Refining a minibinder against translation initiation factor IF-1 1

The starting design was a helical minibinder of 94 residues, modelled against translation initiation factor IF-1 1 from Aromatoleum aromaticum.

Target sequence: MAKEELIEMSGMVVEVLPDSRFRVTLDNGHNLVAYSAGKMRKHHIRILCGDKVSLELSPYDLSKGRITFRHLEGRGPLGPQRRRR

Starting binder sequence: SGLSKKEKKKAEKAFKKARKLFSKKLEKAIKEKLSPEETIKEFRKLAKKFKGYSLKGKLLSQFVKDNFSLLLELEKKFSKKELREFFSVFREVQ

Folding the sequences together gives this model.
Amino acid sequence: MAKEELIEMSGMVVEVLPDSRFRVTLDNGHNLVAYSAGKMRKHHIRILCGDKVSLELSPYDLSKGRITFRHLEGRGPLGPQRRRR
Amino acid sequence: SGLSKKEKKKAEKAFKKARKLFSKKLEKAIKEKLSPEETIKEFRKLAKKFKGYSLKGKLLSQFVKDNFSLLLELEKKFSKKELREFFSVFREVQ
């Protein structure tokens, strides 16, 4: 029996942490620490404060999540941070 | 699935009702400090009320979103086996 009951949620990144971790405020108001998916890191997808993201959570461990997608057009009130270069 | 407009509205009402009742049951279980076994039993009883309904959408997903902080607390008290049993209730609600 596969554990395929993942909970899709959305949120906004409020802090970038070391080691590809991010503090995210979920749309329901809760905060958690999430990791970016490995494919996002392989493709050098940057996640910045103010980015809207999609996450997957396991109902068996709601204390952490995995960021699976970054929404550029869905940036919150913080807006995009100053772009590089 | 050739659901009529009337059947879609009925399913929507059943979903909203289930969502509300499961959330209330969780709040009550925590307030009354029910054991994991007691909580699971109460949730199974509630789920039986909805077995005959097609609850379109993700009731488990919505339940988690509605009750996130309470479920974080429940996860500290329940063993892994008890958590699997608790959430299996939502697979029985179709």

The binder met the target with its third, fourth and fifth helices. From helix 3, L60, S61 and V64 gathered around target I7, while K65 hydrogen-bonded to the backbone of target E8. From helix 4, F68 nestled among target M9, L26, H30, L57 and L62. Binder L71, L72 and E75 also lay against target L62, a loop residue, and E75 hydrogen-bonded to its backbone despite the nearby negative charge of target D61. From helix 5, R84 and F87 leaned on target Y60.

All structures and binding effects described here came from computation, not measurement. Each mutant was made from, and compared with, the best design up to that point, called the reference.

1. With L to K at position 60 and E to Q at position 75, the target was predicted to be held more weakly. The lysine kept contact with target I7 and hydrogen-bonded to the backbone of target E5. The glutamine removed the repulsion with target D61 and kept the backbone bond to target L62, but no longer rested against that residue. Either mutation could have caused the decline, and the starting design remained the reference.

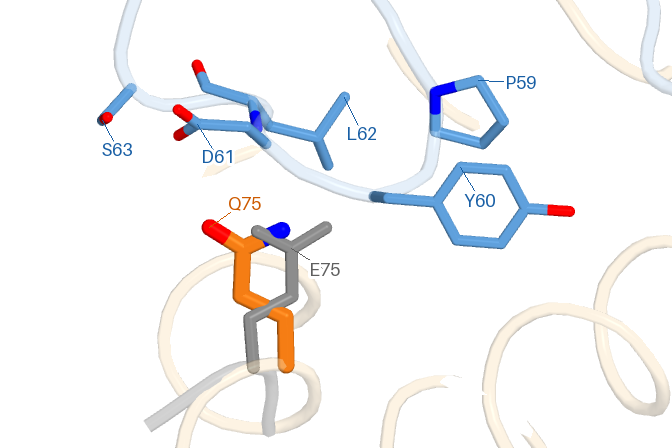
E to Q at position 75, with the old side chain in gray, the new one in orange, and target P59, Y60, D61, L62 and S63 in blue. The close-ups each come from a single predicted structure, whose polar contacts are dashed; the description keeps to bonds found in a majority of the models.

2. The next mutant carried L to Y at position 72 and R to I at position 91, and was computed to bind more strongly than the reference. The tyrosine covered target L62 and S63, as the leucine had. Binder R91 had only grazed target M1 and E5, and the isoleucine made no lasting contact. Elsewhere, binder K65 gained target I7, while binder E75 lost both its closeness to target D61 and its backbone bond to target L62. The contacts did not single out a cause. Both mutations were carried forward.

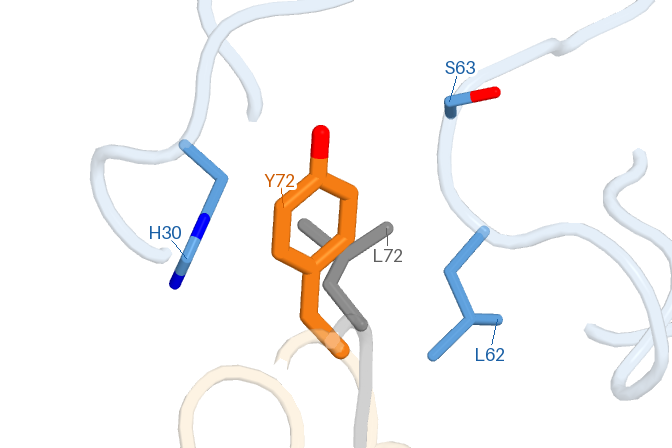
L to Y at position 72, beside target H30, L62 and S63.

3. Here V to D at position 64 and S to E at position 69 were examined, and predicted binding was greatly diminished. The valine had sat against target I7 and L62, and the serine had hydrogen-bonded to target H30. The mutant could not be placed reliably on the target. Burying a carboxylate between hydrophobic side chains was a plausible cause, although neither mutation was tested alone.

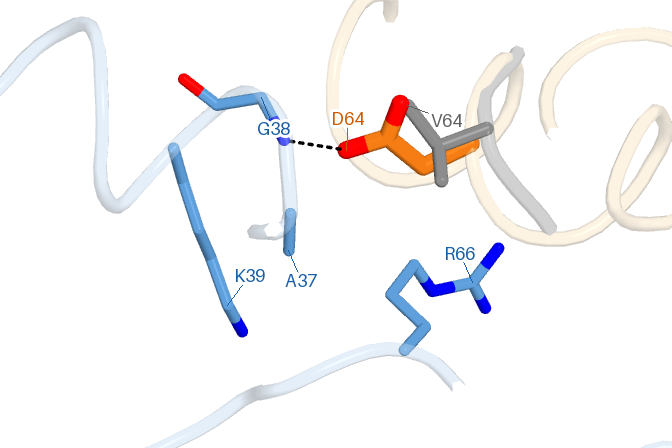
V to D at position 64, with the old binder laid onto the new pose and target A37, G38, K39 and R66 drawn.

4. According to the model, L to V at position 71 with F to M at position 78 likely enhanced binding slightly. The valine settled against target L62, which the leucine had only brushed in the reference, and binder E75 gained contact with target Y60. Position 78, in a binder loop, had no steady contact before or after. A closer fit of helix 4 may have explained the small gain, and the pair joined the reference.

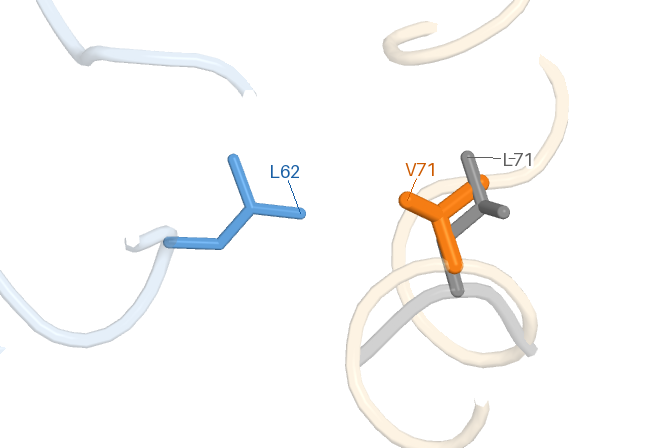
L to V at position 71, next to target L62.

5. The predicted affinity for K to R at position 56 showed no real departure from the reference. Neither side chain engaged the target from this binder loop, and the positive charge was conserved. New contacts of binder L60 with target P59 and binder S61 with target I7 brought no evident benefit, so the lysine stayed.

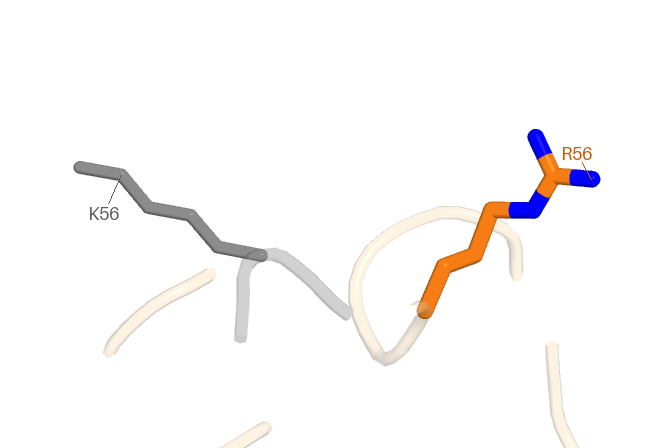
K to R at position 56, with the old binder laid onto the new pose and no target residue near enough to draw.

6. In the mutant with E to L at position 75, the binder's modelled hold on the target was far weaker. The glutamate had lain against target Y60 and L62, whereas with leucine no dependable pose emerged. This stretch of target loop offered polar backbone groups, which suggested that a purely hydrophobic side chain was a poor partner for it.

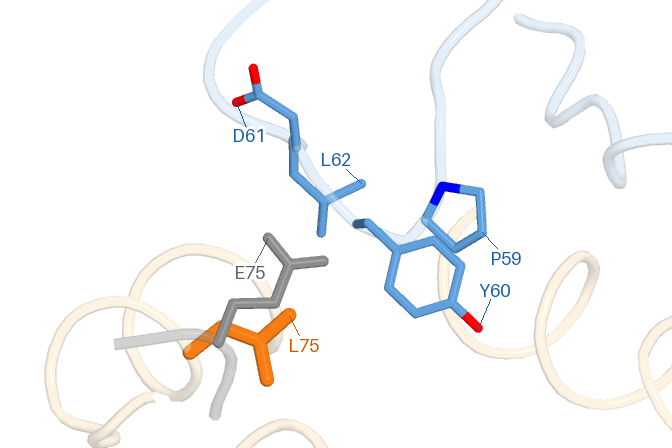
E to L at position 75, with target P59, Y60, D61 and L62.

7. With S to F at position 61, the target was expected to be held far more weakly. The serine had only skimmed target E5, L6 and I7. The phenylalanine pressed against target L6 and I7, but binder L60 lost target E5 and binder K65 lost target I7. The bulky ring probably made its own contacts at the expense of its neighbors on helix 3.

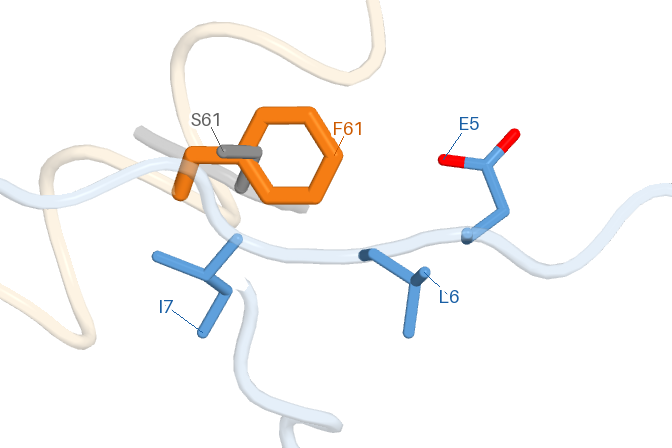
S to F at position 61, alongside target E5, L6 and I7.

8. A mutant combining L to F at position 60 with S to G at position 61 was computed to bind more weakly than the reference. The phenylalanine kept target E5 and reached target P59, while the glycine retained only a faint contact with target E5. The ring may have fitted poorly, or the flexible glycine may have loosened helix 3.

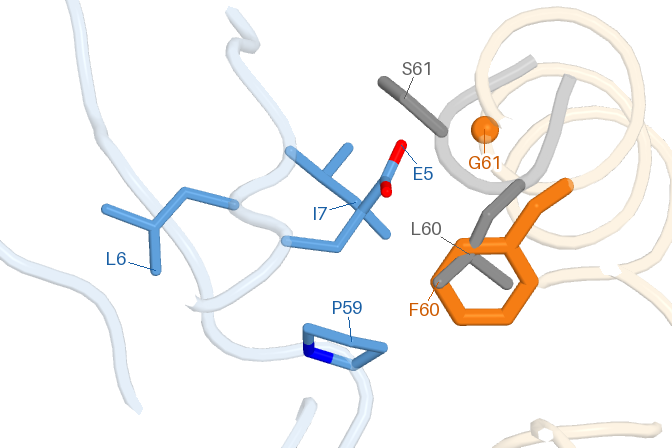
L to F at position 60 and S to G at position 61, with target E5, L6, I7 and P59.

9. When E to Q at position 75 and R to H at position 84 were examined, predicted binding was essentially unaffected. The glutamine gave up contact with target Y60 but hydrogen-bonded to the backbone of target P59 and L62. The histidine lost the arginine's contact with target M1, stayed against target Y60 and added a hydrogen bond to it. These exchanges appeared to balance, and neither mutation was kept.

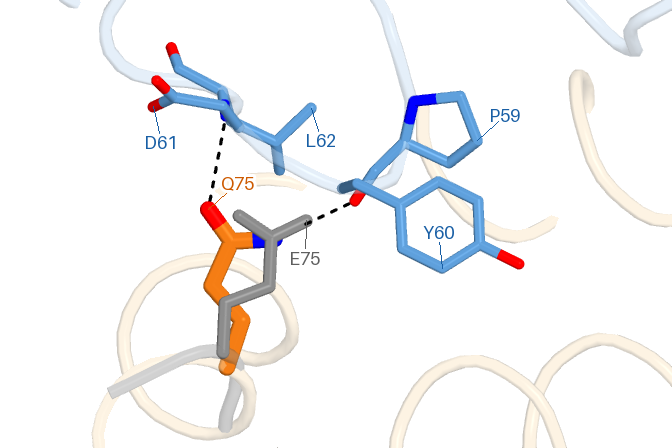
E to Q at position 75, facing target P59, Y60, D61 and L62.

10. The model indicated that K to Y at position 58 likely diminished binding. The lysine had lightly touched target E5 from a binder loop. The tyrosine found no stable partner, and binder L60 also lost its contact with target E5. Removing a positive charge near this acidic stretch of the target may have been the cost.

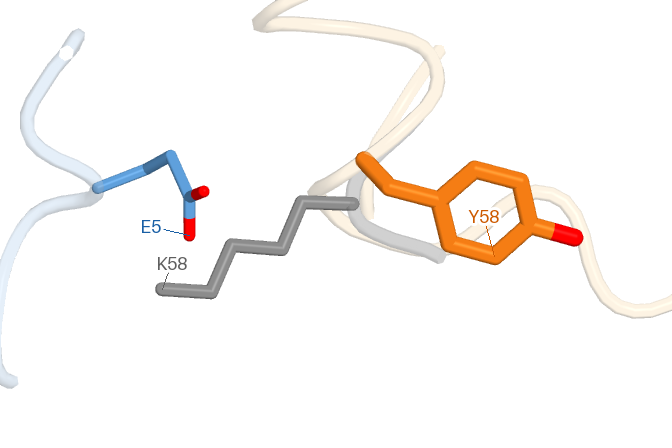
K to Y at position 58, with target E5.

11. For L to W at position 83 with R to K at position 84, predicted affinity declined steeply from the reference. The tryptophan kept the leucine's contact with target Y60, reached target L62 and hydrogen-bonded to the backbone of target P59. The lysine hardly reached target Y60, where the arginine had rested. Binder F68 and V71 both lost target L62, so the large indole may have displaced them, though the lysine could have shared the blame.

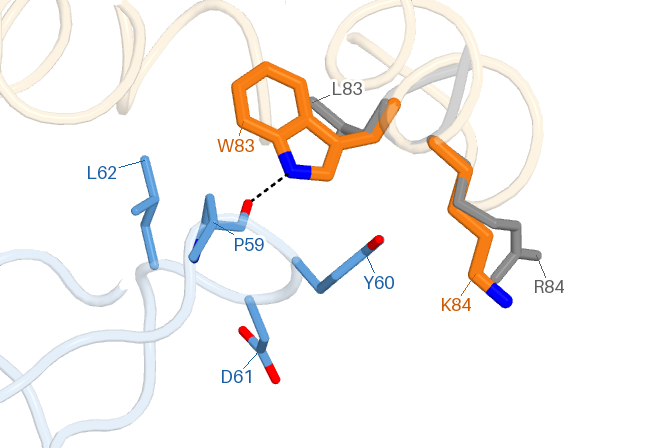
L to W at position 83 and R to K at position 84, with the old binder laid onto the new pose and target P59, Y60, D61 and L62 drawn.

12. In the mutant with Y to L at position 72, the binder's computed hold was about unchanged. The restored leucine kept target L62 but lost target S63, while binder E75 gained a hydrogen bond to the backbone of target D61. The tyrosine stayed in the reference, but it seemed dispensable in this setting, a reason not to credit it alone for the gain in mutant 2.

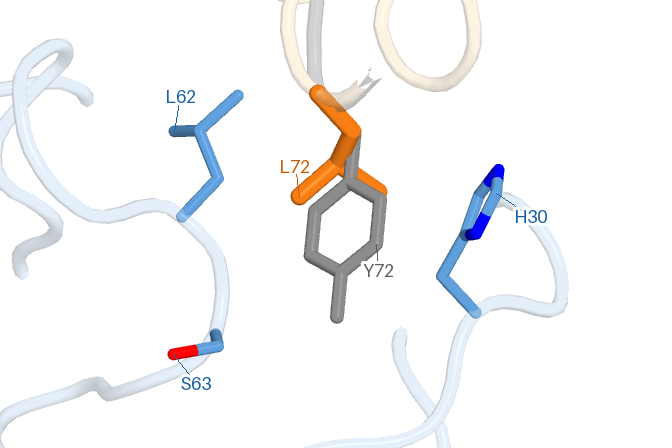
Y to L at position 72, beside target H30, L62 and S63.

13. With L to Y at position 60, the target was predicted to be held more weakly. Where the leucine had rested on target E5, the tyrosine also reached target M1 and P59 and hydrogen-bonded to the backbone of target E5 and L6. Binder E75, however, lost target Y60. Making room for the ring may have shifted the binder enough to outweigh the added contacts.

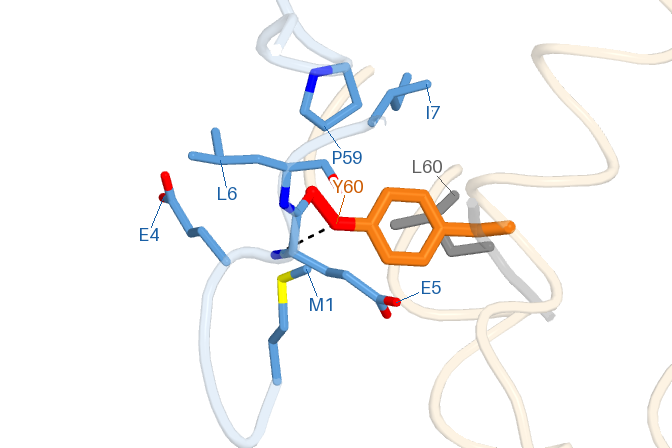
L to Y at position 60, among target M1, E4, E5, L6, I7 and P59.

14. A mutant pairing Y to L at position 72 with E to H at position 75 was computed to bind far more weakly than the reference. The leucine lost target S63, while the histidine kept target Y60 and L62 and bonded to the backbone of target P59. Farther away, binder K65 lost target I7 and its backbone bond to target E8, and binder F87 lost target Y60. Since the leucine alone had been tolerated, the histidine or the combination probably disturbed the wider interface.

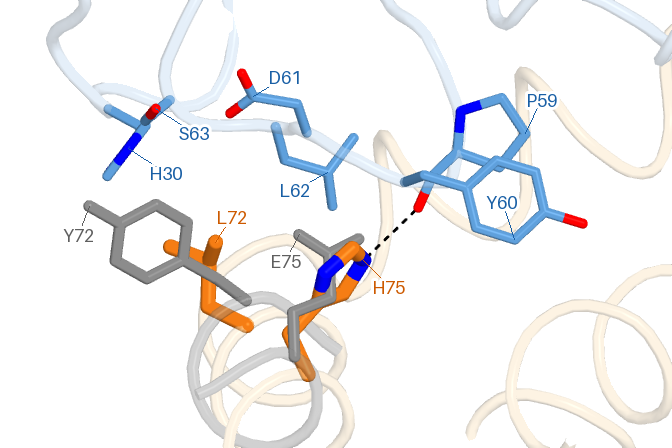
E to H at position 75 and Y to L at position 72, with target H30 and the loop from P59 to S63.

15. Here K to L at position 80 and R to I at position 84 were examined, and modelled binding was little affected. The leucine gave up the lysine's marginal contact with target Y60. The isoleucine stayed against that ring, as the arginine had, but lost target M1. Position 84 thus seemed not to need a positive charge. The reference was retained.

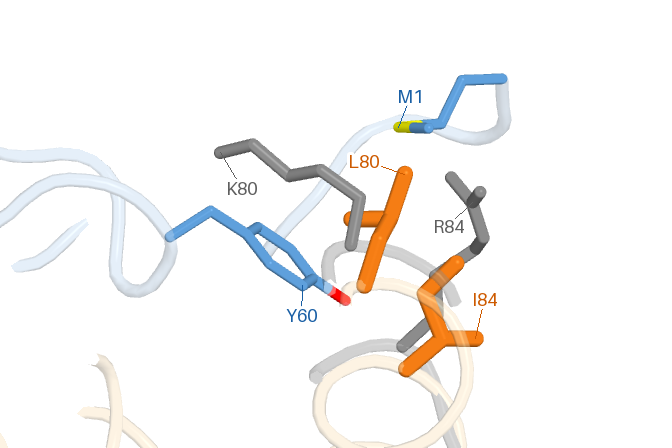
R to I at position 84 and K to L at position 80, with target M1 and Y60.

16. By the model's account, Y to L at position 72 with E to Q at position 75 likely diminished binding. The leucine again lost target S63, and binder L60 lost target E5. The glutamine kept target Y60 and L62, added target D61 and bonded to the backbone of target P59 and L62. The contacts did not clearly explain the decline. Each mutation had appeared in a neutral mutant, so tolerance apparently depended on context.

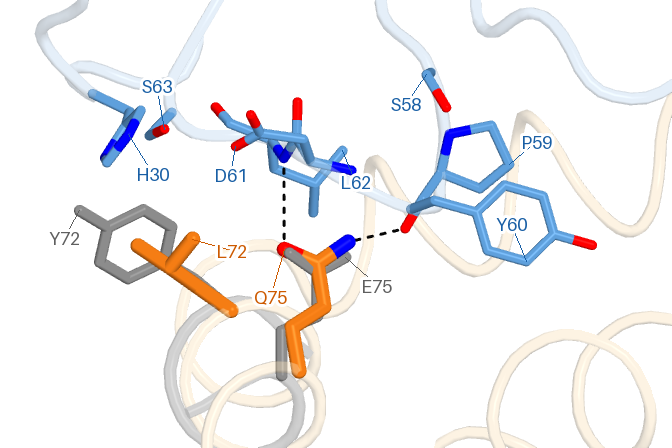
E to Q at position 75 and Y to L at position 72, with target H30 and the stretch from S58 to S63.

17. The predicted affinity for L to I at position 60 was an improvement over the reference. The isoleucine kept contact with target E5, added a hydrogen bond to it through its own backbone, and reached target P59. Binder S61 also settled against target E5. Phenylalanine and tyrosine had reached target P59 too, so the advantage probably lay in doing so with a compact, branched side chain. This mutation was adopted.

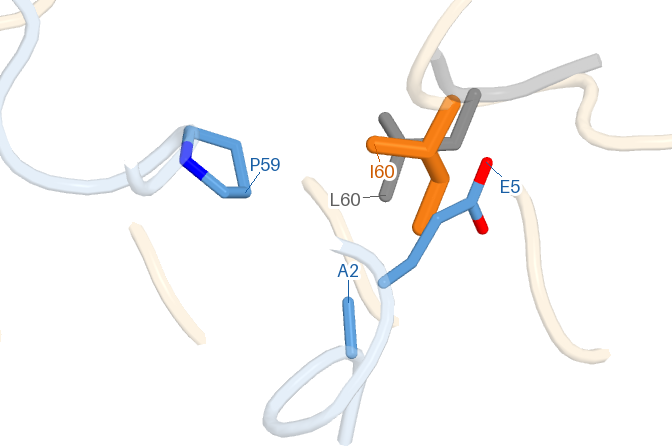
L to I at position 60, with target A2, E5 and P59.

The best design was mutant 17, which was predicted to bind far better than the start and had a confidently modelled interface. It carried L to I at position 60, L to V at position 71, L to Y at position 72, F to M at position 78 and R to I at position 91.

Final binder sequence: SGLSKKEKKKAEKAFKKARKLFSKKLEKAIKEKLSPEETIKEFRKLAKKFKGYSLKGKLISQFVKDNFSLVYELEKKMSKKELREFFSVFIEVQ

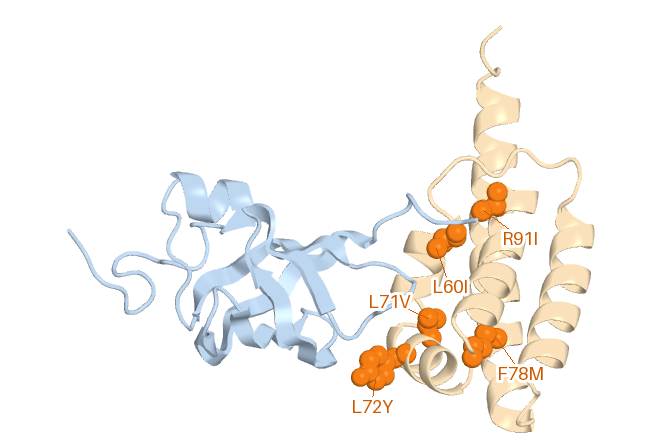
The whole final complex, with the target in pale blue, the binder in pale orange and the side chains that differ from the start as orange spheres.

Overall, the predictions favored a hydrophobic center with closely fitted edges. Binder F68, which was never varied, filled the patch formed by target M9, L26, H30, L57 and L62. Binder V64, V71 and either tyrosine or leucine at position 72 surrounded target L62. Along target E5 to E8, the preferred binder residues were isoleucine at position 60, a small serine at 61 and lysine at 58, with K65 bonding to the target backbone. At binder position 75, glutamate was the safest partner for the target loop, and glutamine was tolerated only alongside histidine at 84. Binder L83, R84 and F87 enclosed target Y60, and histidine or isoleucine at 84 kept that contact in neutral double mutants.

The predictions disfavored aromatic rings at binder positions 58, 60 and 61, and leucine at 75. On the less certain evidence of paired mutations, they also argued against acidic residues at 64 and 69, histidine at 75, and tryptophan at 83 with lysine at 84. Across this surface, they favored side chains that fitted without disturbing their neighbors over larger ones that simply touched more of the target.